A tyrosine projects from a helix of the ribonuclease VapC from Actinomycetota, with small hydrophobic residues and several aspartates nearby. This surface is the target for a 119-residue nanobody.

Target sequence: MTVVVDTNVVLAALDPHDEEHARALAWYDLVDEDLVTTPLAVAEMDYLVARRSGRPGTQLLMTDLEAGALQVRWWATAMIETLAIARRWPELGLTDASLLALAPVVRTDRIATFDRRHFDAPRTADGDHFTLLP

Starting nanobody: EVQLLESGGGLVQPGGSLRLSCAASGRTIGSAVLAWFRQAPGKERELVSEIRYEDRTSYADSVKGRFTISRDNSKNTLYLQMNSLKPEDTAVYYCNAVRRFGYSRKEYWGQGTLVTVSS

In silico complex, binder last:
Amino acid sequence: MTVVVDTNVVLAALDPHDEEHARALAWYDLVDEDLVTTPLAVAEMDYLVARRSGRPGTQLLMTDLEAGALQVRWWATAMIETLAIARRWPELGLTDASLLALAPVVRTDRIATFDRRHFDAPRTADGDHFTLLP
Amino acid sequence: EVQLLESGGGLVQPGGSLRLSCAASGRTIGSAVLAWFRQAPGKERELVSEIRYEDRTSYADSVKGRFTISRDNSKNTLYLQMNSLKPEDTAVYYCNAVRRFGYSRKEYWGQGTLVTVSS
Repeated sequence: MTVVVDTNVVLAALDPHDEEHARALAWYDLVDEDLVTTPLAVAEMDYLVARRSGRPGTQLLMTDLEAGALQVRWWATAMIETLAIARRWPELGLTDASLLALAPVVRTDRIATFDRRHFDAPRTADGDHFTLLP
Repeated sequence: EVQLLESGGGLVQPGGSLRLSCAASGRTIGSAVLAWFRQAPGKERELVSEIRYEDRTSYADSVKGRFTISRDNSKNTLYLQMNSLKPEDTAVYYCNAVRRFGYSRKEYWGQGTLVTVSS
């Protein structure tokens, strides 16, 4: 099974001073699904990790990506689908919209995020709520 | 948790072939770095081959061109195809998986499967 992972969960896991650090690591210890994300989310992770932790933080992020701790997915129609979601849900940024576009591609309704407000209103293809983790 | 179970070991003549399998249970090998190690009698355990994200592979010099690591995520299984086997390949072969995420690292080992290359 698969979980789509938002930027803020990765930031929390990579920064011992983040308020959600312990919660992100505890969640990761229990997860037994593959973790997937988008290049837009990775670009956001890189920028924010660099601001918080500098090069040691971005090196850790790159090591995780090289190891496959997060699998990065971008398919042929990804941008078109992302834009359609962002237009339908104008409160979302393109990064969050890309995560919602990814979910049906990897056949999941599970999103790891600390920002429940952004993912509460959008629905799966079947009309159900996403399951938000942790 | 992840449990790893190797199979496919046995006795084979020099020049022969074997295929090792490592079945994982408890899920998540798609996000792990997977490897085969081996330990010959009286020697230290050594890395044989590793497979990472997007099936990027590496091999110890002693096995390059003869061994092929692969995985099938739909079957949650790691493989090692061993061709042109030599007596020096005789060892217990271990499956290894490492899951990491930031400061979290978990490592799993199988029980091993014996490969004997002998006339």

All structures and outcomes here come from computation, and no affinity has been measured. Numbering runs sequentially along each chain, without an antibody numbering scheme.

That tyrosine is the target's Tyr28. The binder's CDR3 loop lies against it, CDR1 runs past target Glu33 and Asp34, and CDR2 faces target Glu66 to Gln71. Every mutation is in the binder, and each trial is compared with the parent, the best design so far.

## Trial 1: F101Y + Y103R

What happens when one CDR3 ring gains a hydroxyl and another gives way to arginine?

Result: Predicted affinity decreases, and the pose is uncertain. In the parent, Phe101 packs against target Val10, Ala13, Tyr28 and Leu70, while Tyr103 covers target Leu14, Pro16 and Leu60. These largely nonpolar surfaces may resist polar groups, though either mutation could be responsible.

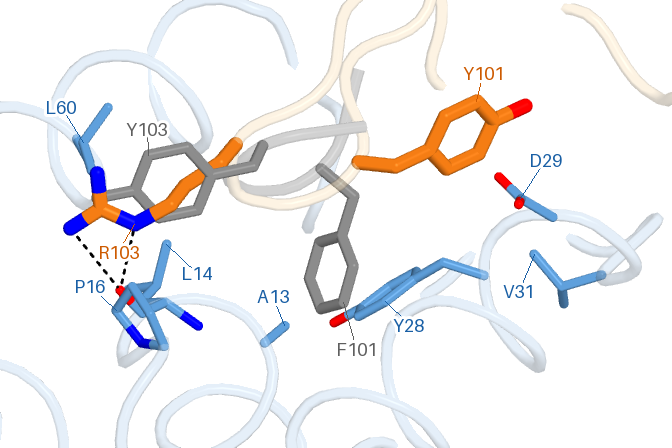
F101Y + Y103R near target Ala13, Leu14 and Tyr28, with old side chains gray, new ones orange and target residues blue. Only one of the repeated predictions is pictured each time, with dashes for its possible hydrogen bonds; the discussion ignores those that don't recur across predictions.

## Trial 2: R100N + F101V

How do two shorter CDR3 side chains fare?

Result: The pair underperforms in silico, with no reliable binding geometry. The parent's Arg100 forms a salt bridge with target Asp64 and rests on Thr63 and Ala67. Asparagine lacks that charge and valine lacks the reach of Phe101, so both may contribute.

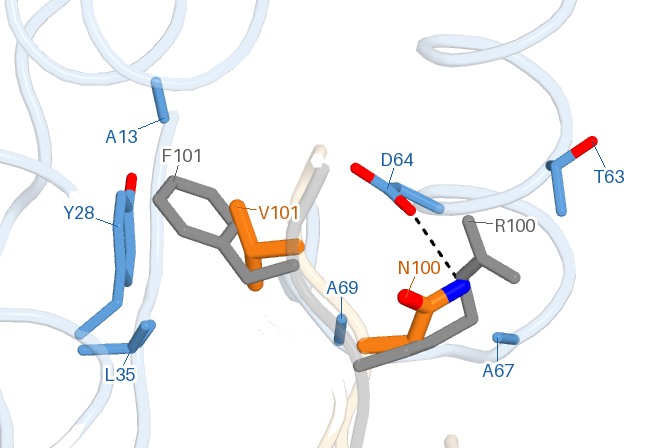
R100N + F101V near target Tyr28, Asp64 and Ala67.

## Trial 3: G102A

What does an added methyl group do in CDR3?

Result: Predicted affinity increases, and this design becomes the parent. Ala102 keeps glycine's backbone hydrogen bond to target Asp64 and adds packing against Ala13 and Leu14, a plausible source of the gain. Binder Phe101 also reaches target Ala69, and binder Tyr103 reaches target His21.

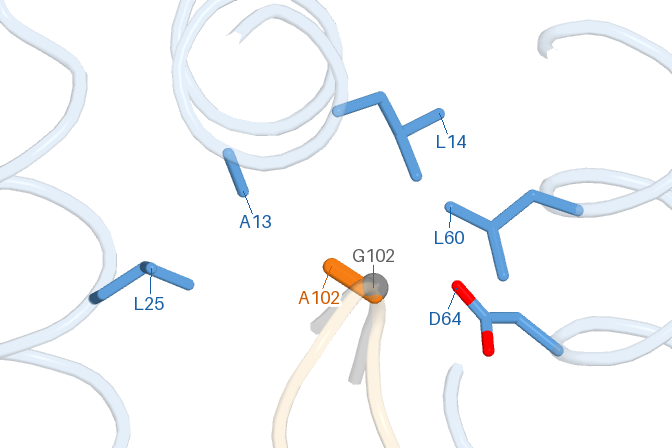
G102A near target Ala13, Leu14 and Asp64.

## Trial 4: R27I + V33L + S104V

What comes of greasier side chains in CDR1 and CDR3?

Result: The set is predicted to be neutral and is not kept. Ile27 loses arginine's contacts with target Val31 and Asp32, and Leu33 only grazes target Ala67, where valine packed. Val104 adds target Leu25 to serine's contact with Tyr28. Gains and losses may cancel.

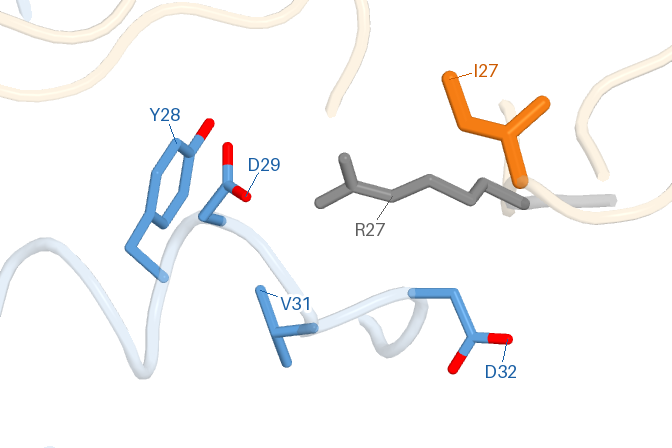
R27I near target Val31 and Asp32.

## Trial 5: T57A

Does trimming a CDR2 threonine matter?

Result: Predicted affinity is essentially unchanged, so the parent stays. Neither Thr57 nor Ala57 makes lasting contact with the target, which probably explains the indifference.

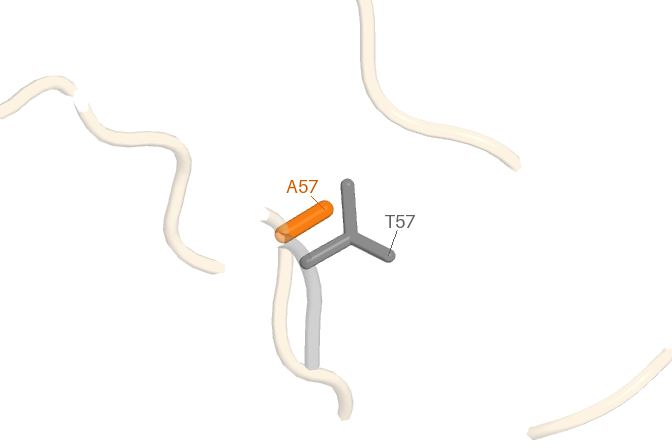
T57A, with no target residue close enough to draw.

## Trial 6: S31R

What if a small CDR1 serine becomes a long, charged arginine?

Result: There is no clear predicted gain or loss, and serine stays. Ser31 only skims the target. Arg31 packs against target Tyr28 and Leu35 and hydrogen-bonds to Tyr28 and the backbone of Val31 and Glu33, while binder Phe101 loses target Leu70. The cost of burying a charge may offset the new contacts.

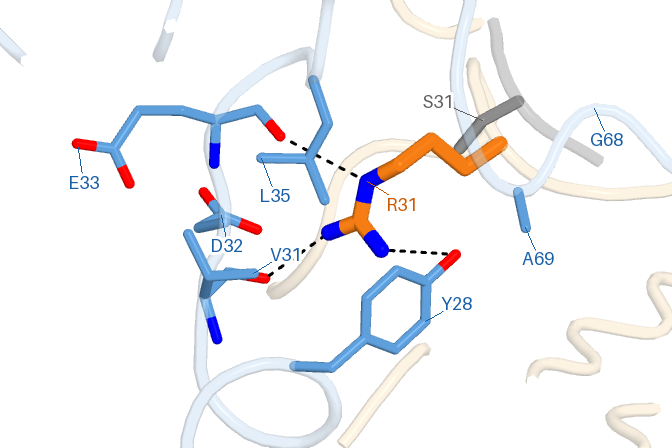
S31R near target Tyr28, Val31, Glu33 and Leu35.

## Trial 7: S104I

How does isoleucine compare with serine at this CDR3 position?

Result: It is predicted to bind about equally well and is set aside. Like valine earlier, Ile104 touches target Leu25 as well as Tyr28. Extra hydrophobic contact here seems to count for little.

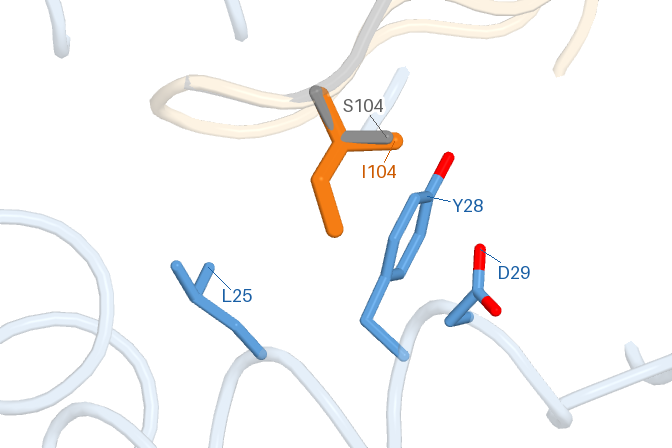
S104I near target Leu25 and Tyr28.

## Trial 8: R52Y

What follows from exchanging a CDR2 arginine for tyrosine?

Result: The mutation is predicted to be beneficial and joins the parent. Arg52 has no stable target contact, and Tyr52 merely brushes target Glu66 and Ala67. Binder Tyr53 even loses a hydrogen bond to the backbone of target Val72. The contacts leave this gain unexplained.

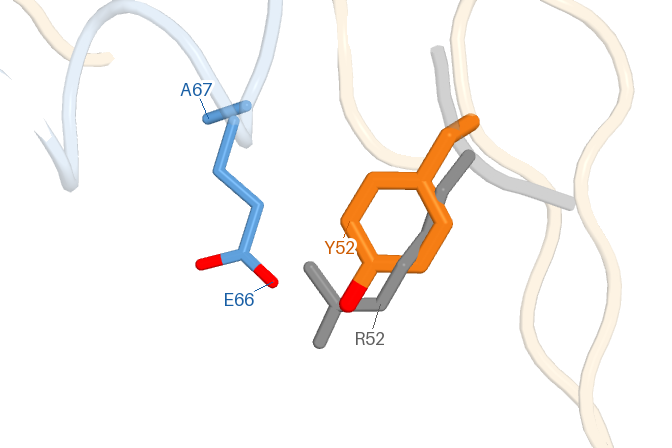
R52Y near target Glu66 and Ala67.

## Trial 9: G26A + R27K

How do two conservative CDR1 changes fare?

Result: The pair is predicted to be neutral and is dropped. Ala26 loses glycine's faint contact with target Asp32, and Lys27 gives up arginine's hydrogen bonds to the backbone of target Asp29 and Val31. A new bond from binder Gly30 to target Gln71 may compensate.

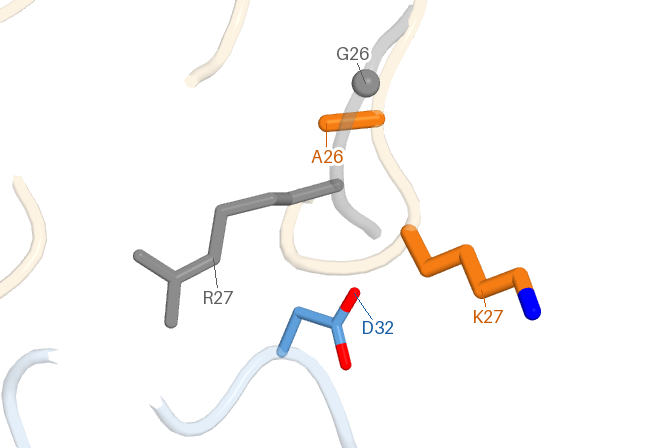
G26A + R27K near target Asp32, with the old binder laid onto the new pose.

## Trial 10: R99K

Does the choice of positive side chain matter at this CDR3 position?

Result: Predicted affinity holds level, and arginine remains. Arg99 lightly touches target Tyr28 and Val31, and Lys99 just grazes Tyr28. Little appears to be at stake when the charge is preserved.

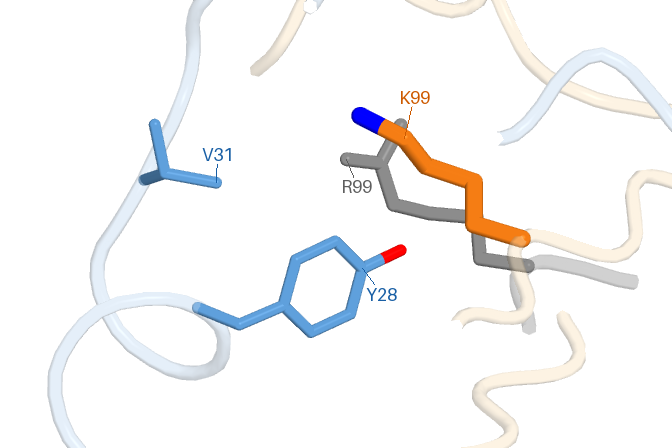
R99K near target Tyr28 and Val31.

## Trial 11: G30S + S31Q

What do two larger, uncharged polar residues do in CDR1?

Result: They outperform the parent in silico and are carried forward. Both old residues make only glancing contacts. Ser30 now hydrogen-bonds to target Asp34. Gln31 packs against target Asp34, Leu35 and Gln71, and hydrogen-bonds to Gln71 and the backbone of Leu35, Gly68 and Ala69. Its amide, both donor and acceptor, seems suited to bridging these segments, though this trial cannot divide the credit.

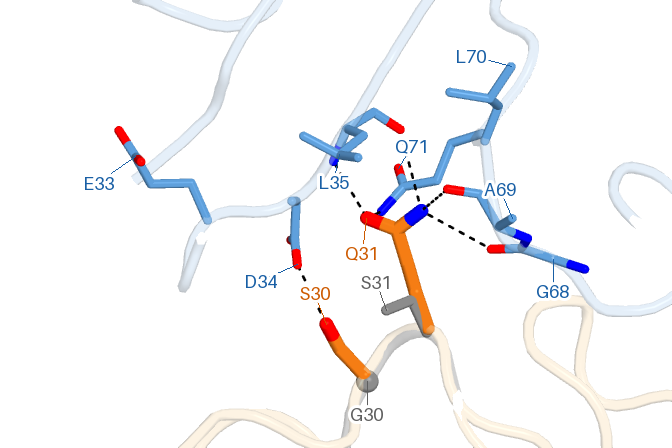
G30S + S31Q near target Asp34, Leu35, Gly68 and Gln71.

## Trial 12: F101A

What happens when this CDR3 ring is cut back to a methyl?

Result: The predicted loss is large, no trustworthy pose emerges, and the parent stays. Phe101 packs among target Val10, Ala13, Tyr28 and Ala69, a space alanine cannot fill. This lone mutation suggests that the ring is a hydrophobic anchor.

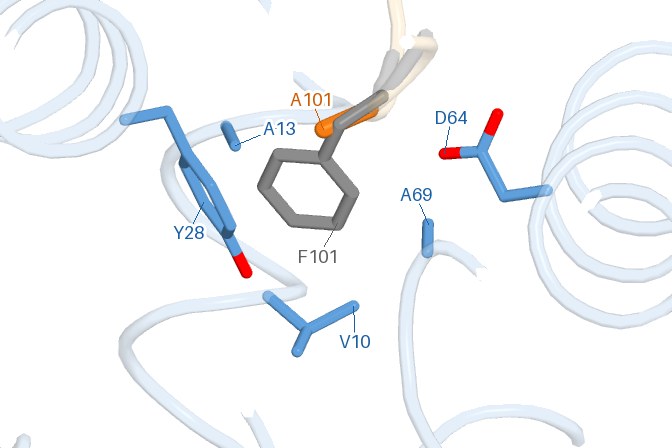
F101A near target Val10, Ala13, Tyr28 and Ala69.

## Trial 13: Q31I

How does a branched hydrocarbon compare with the CDR1 amide?

Result: Predicted affinity decreases sharply, so glutamine stays. Ile31 packs only against target Tyr28, and the hydrogen bonds to target Leu35, Gly68, Ala69 and Gln71 disappear. Hydrophobic bulk apparently cannot replace those polar links.

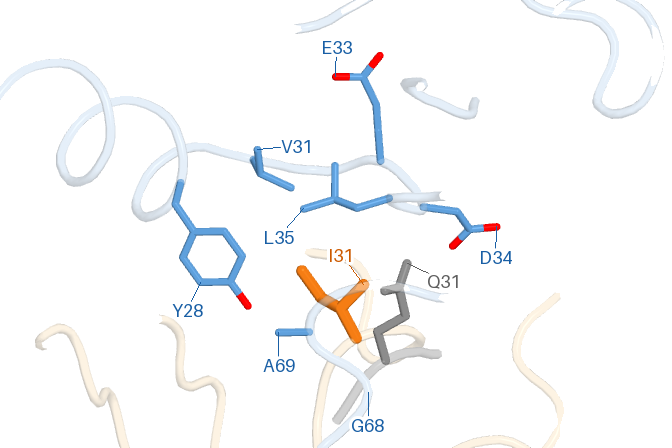
Q31I near target Tyr28, Leu35, Gly68 and Ala69.

## Trial 14: R27Y + Y53A

What if CDR1 gains a ring while CDR2 loses one?

Result: The pair is predicted to bind worse and is discarded. Tyr27 keeps none of arginine's contacts with target Asp29, Leu30 and Asp32, and Ala53 loses tyrosine's hold on target Gly68 and Gln71. Binder Gln31 also loses its bonds to target Gly68 and Ala69. Any of these could contribute.

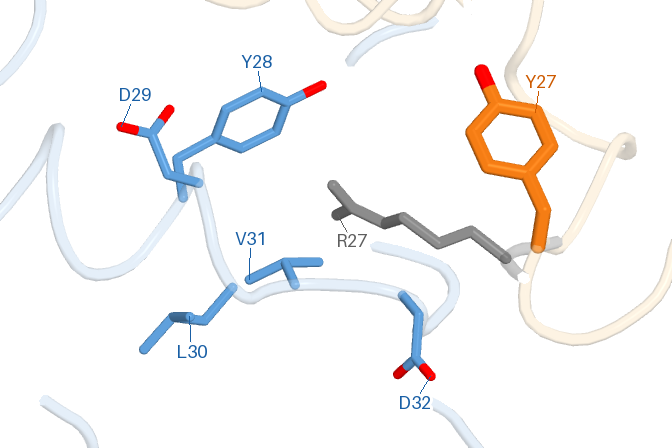
R27Y near target Asp29, Leu30 and Asp32.

## Trial 15: R27A + F101Y

What comes of a shortened CDR1 arginine plus a hydroxyl on the CDR3 ring?

Result: This design underperforms badly in silico, its pose is doubtful, and it is not kept. Alanine cannot reproduce Arg27's bond to the backbone of target Asp29, but earlier neutral trials also replaced that arginine. Suspicion therefore falls on Tyr101, whose hydroxyl may fit poorly near target Val10 and Ala13, although it is never tested alone.

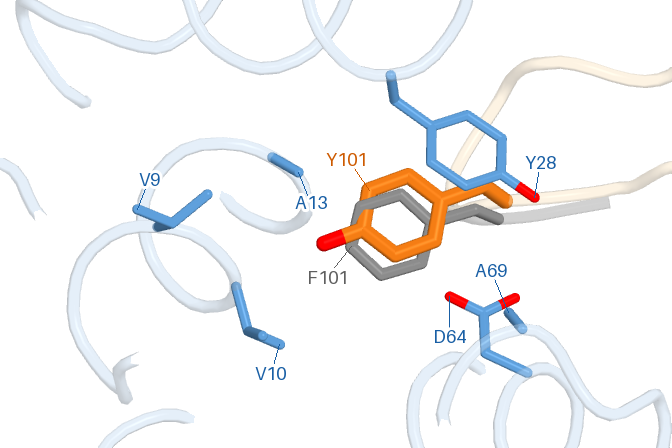
F101Y near target Val10, Ala13 and Tyr28.

## Trial 16: R27Q + Y53F + A102G

How does the binder respond to shedding a charge in CDR1, a hydroxyl in CDR2 and a methyl in CDR3?

Result: There is a predicted gain, and all three enter the parent. Gln27 hydrogen-bonds to the backbone of target Asp29 and Val31. Phe53 still packs against target Gln71, without tyrosine's hydrogen bond. Gly102 gives up alanine's packing but keeps the bond to target Asp64. Binder Phe101 now reaches target Val9 and Trp27, perhaps sitting deeper. No single mutation can be credited, and the once helpful methyl is dispensable in this combination.

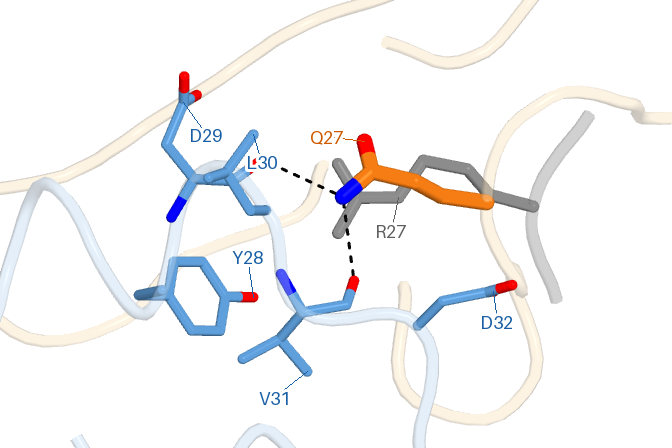
R27Q near target Asp29, Val31 and Asp32.

## Trial 17: R100Q

What happens when this CDR3 arginine becomes a neutral amide?

Result: The mutation is predicted to be strongly deleterious, and arginine stays. Gln100 hydrogen-bonds to target Asp64 but loses the salt bridge, the packing on Thr63 and Ala67, and the backbone bond to Tyr28. Binder Phe101 also loses target Val9, Trp27 and Leu35, suggesting that arginine helps seat its neighbor.

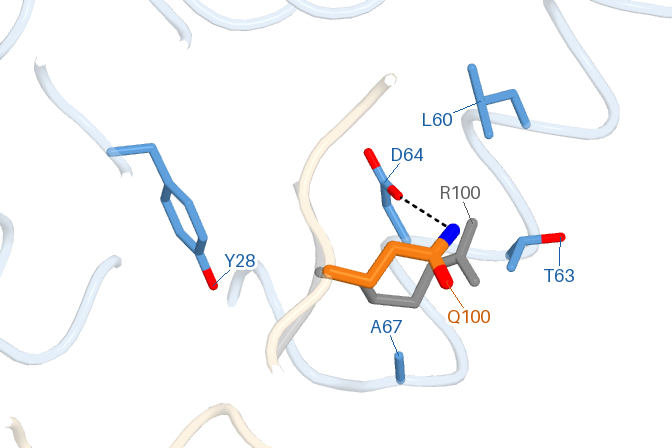
R100Q near target Thr63, Asp64 and Ala67.

## Trial 18: Q31S

What does restoring the original serine at position 31 do?

Result: Predicted affinity decreases steeply, and the parent stands. Ser31 only skims the target, apparently too short for glutamine's bonds to the backbone of target Leu35, Gly68 and Ala69. With Ser30 still present, this isolates the value of Gln31 in this parent.

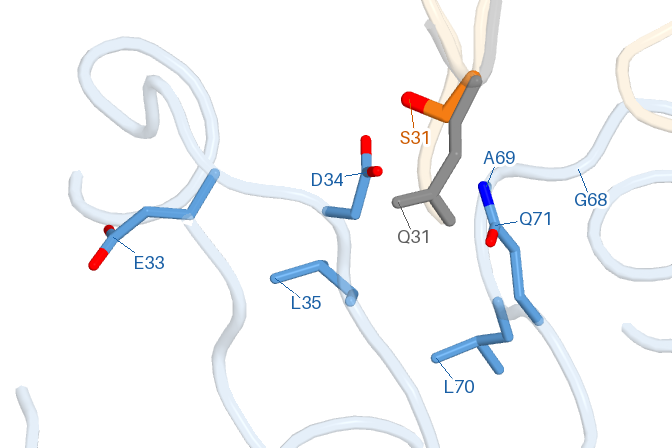
Q31S near target Leu35, Gly68 and Ala69.

## The final design

The best design comes from trial 16 and carries R27Q + G30S + S31Q + R52Y + Y53F relative to the start. It is predicted to bind far better than the starting nanobody, and its interface is modelled with confidence.

Final nanobody: EVQLLESGGGLVQPGGSLRLSCAASGQTISQAVLAWFRQAPGKERELVSEIYFEDRTSYADSVKGRFTISRDNSKNTLYLQMNSLKPEDTAVYYCNAVRRFGYSRKEYWGQGTLVTVSS

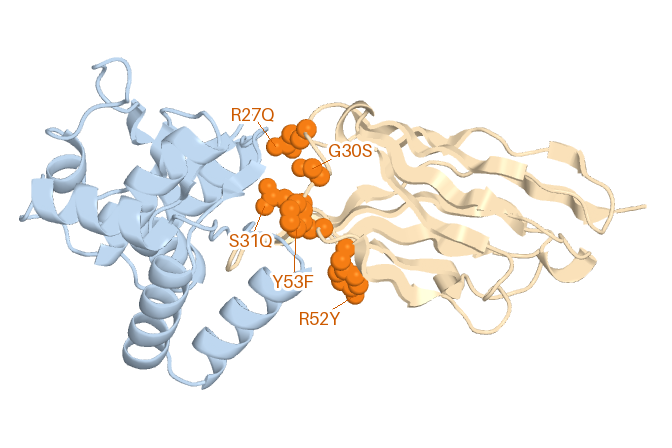
The final complex, with the target pale blue, the binder pale orange and side chains that differ from the start as orange spheres.

## What this target wants

The predictions favor three main anchors on the binder. Phe101 fills a hydrophobic pocket lined by target Val9, Val10, Ala13, Trp27, Tyr28, Leu35 and Leu70. Arg100 supplies length and positive charge for target Asp64. Gln31 offers a neutral amide that reaches the backbone of target Leu35, Gly68 and Ala69.

Around them, the predictions favor tyrosine over arginine at binder position 52 and accept glycine or alanine at 102, whose backbone bonds to target Asp64. Ser30 and aromatic rings at 53 and 103 make plausible supporting contacts, though none is tested alone. The lone substitutions at 57, 99 and 104 make little difference.

The changes to avoid, by these predictions, are shrinking Phe101, neutralizing Arg100, and making position 31 short or hydrophobic. A hydroxyl on the ring at 101 is also suspect.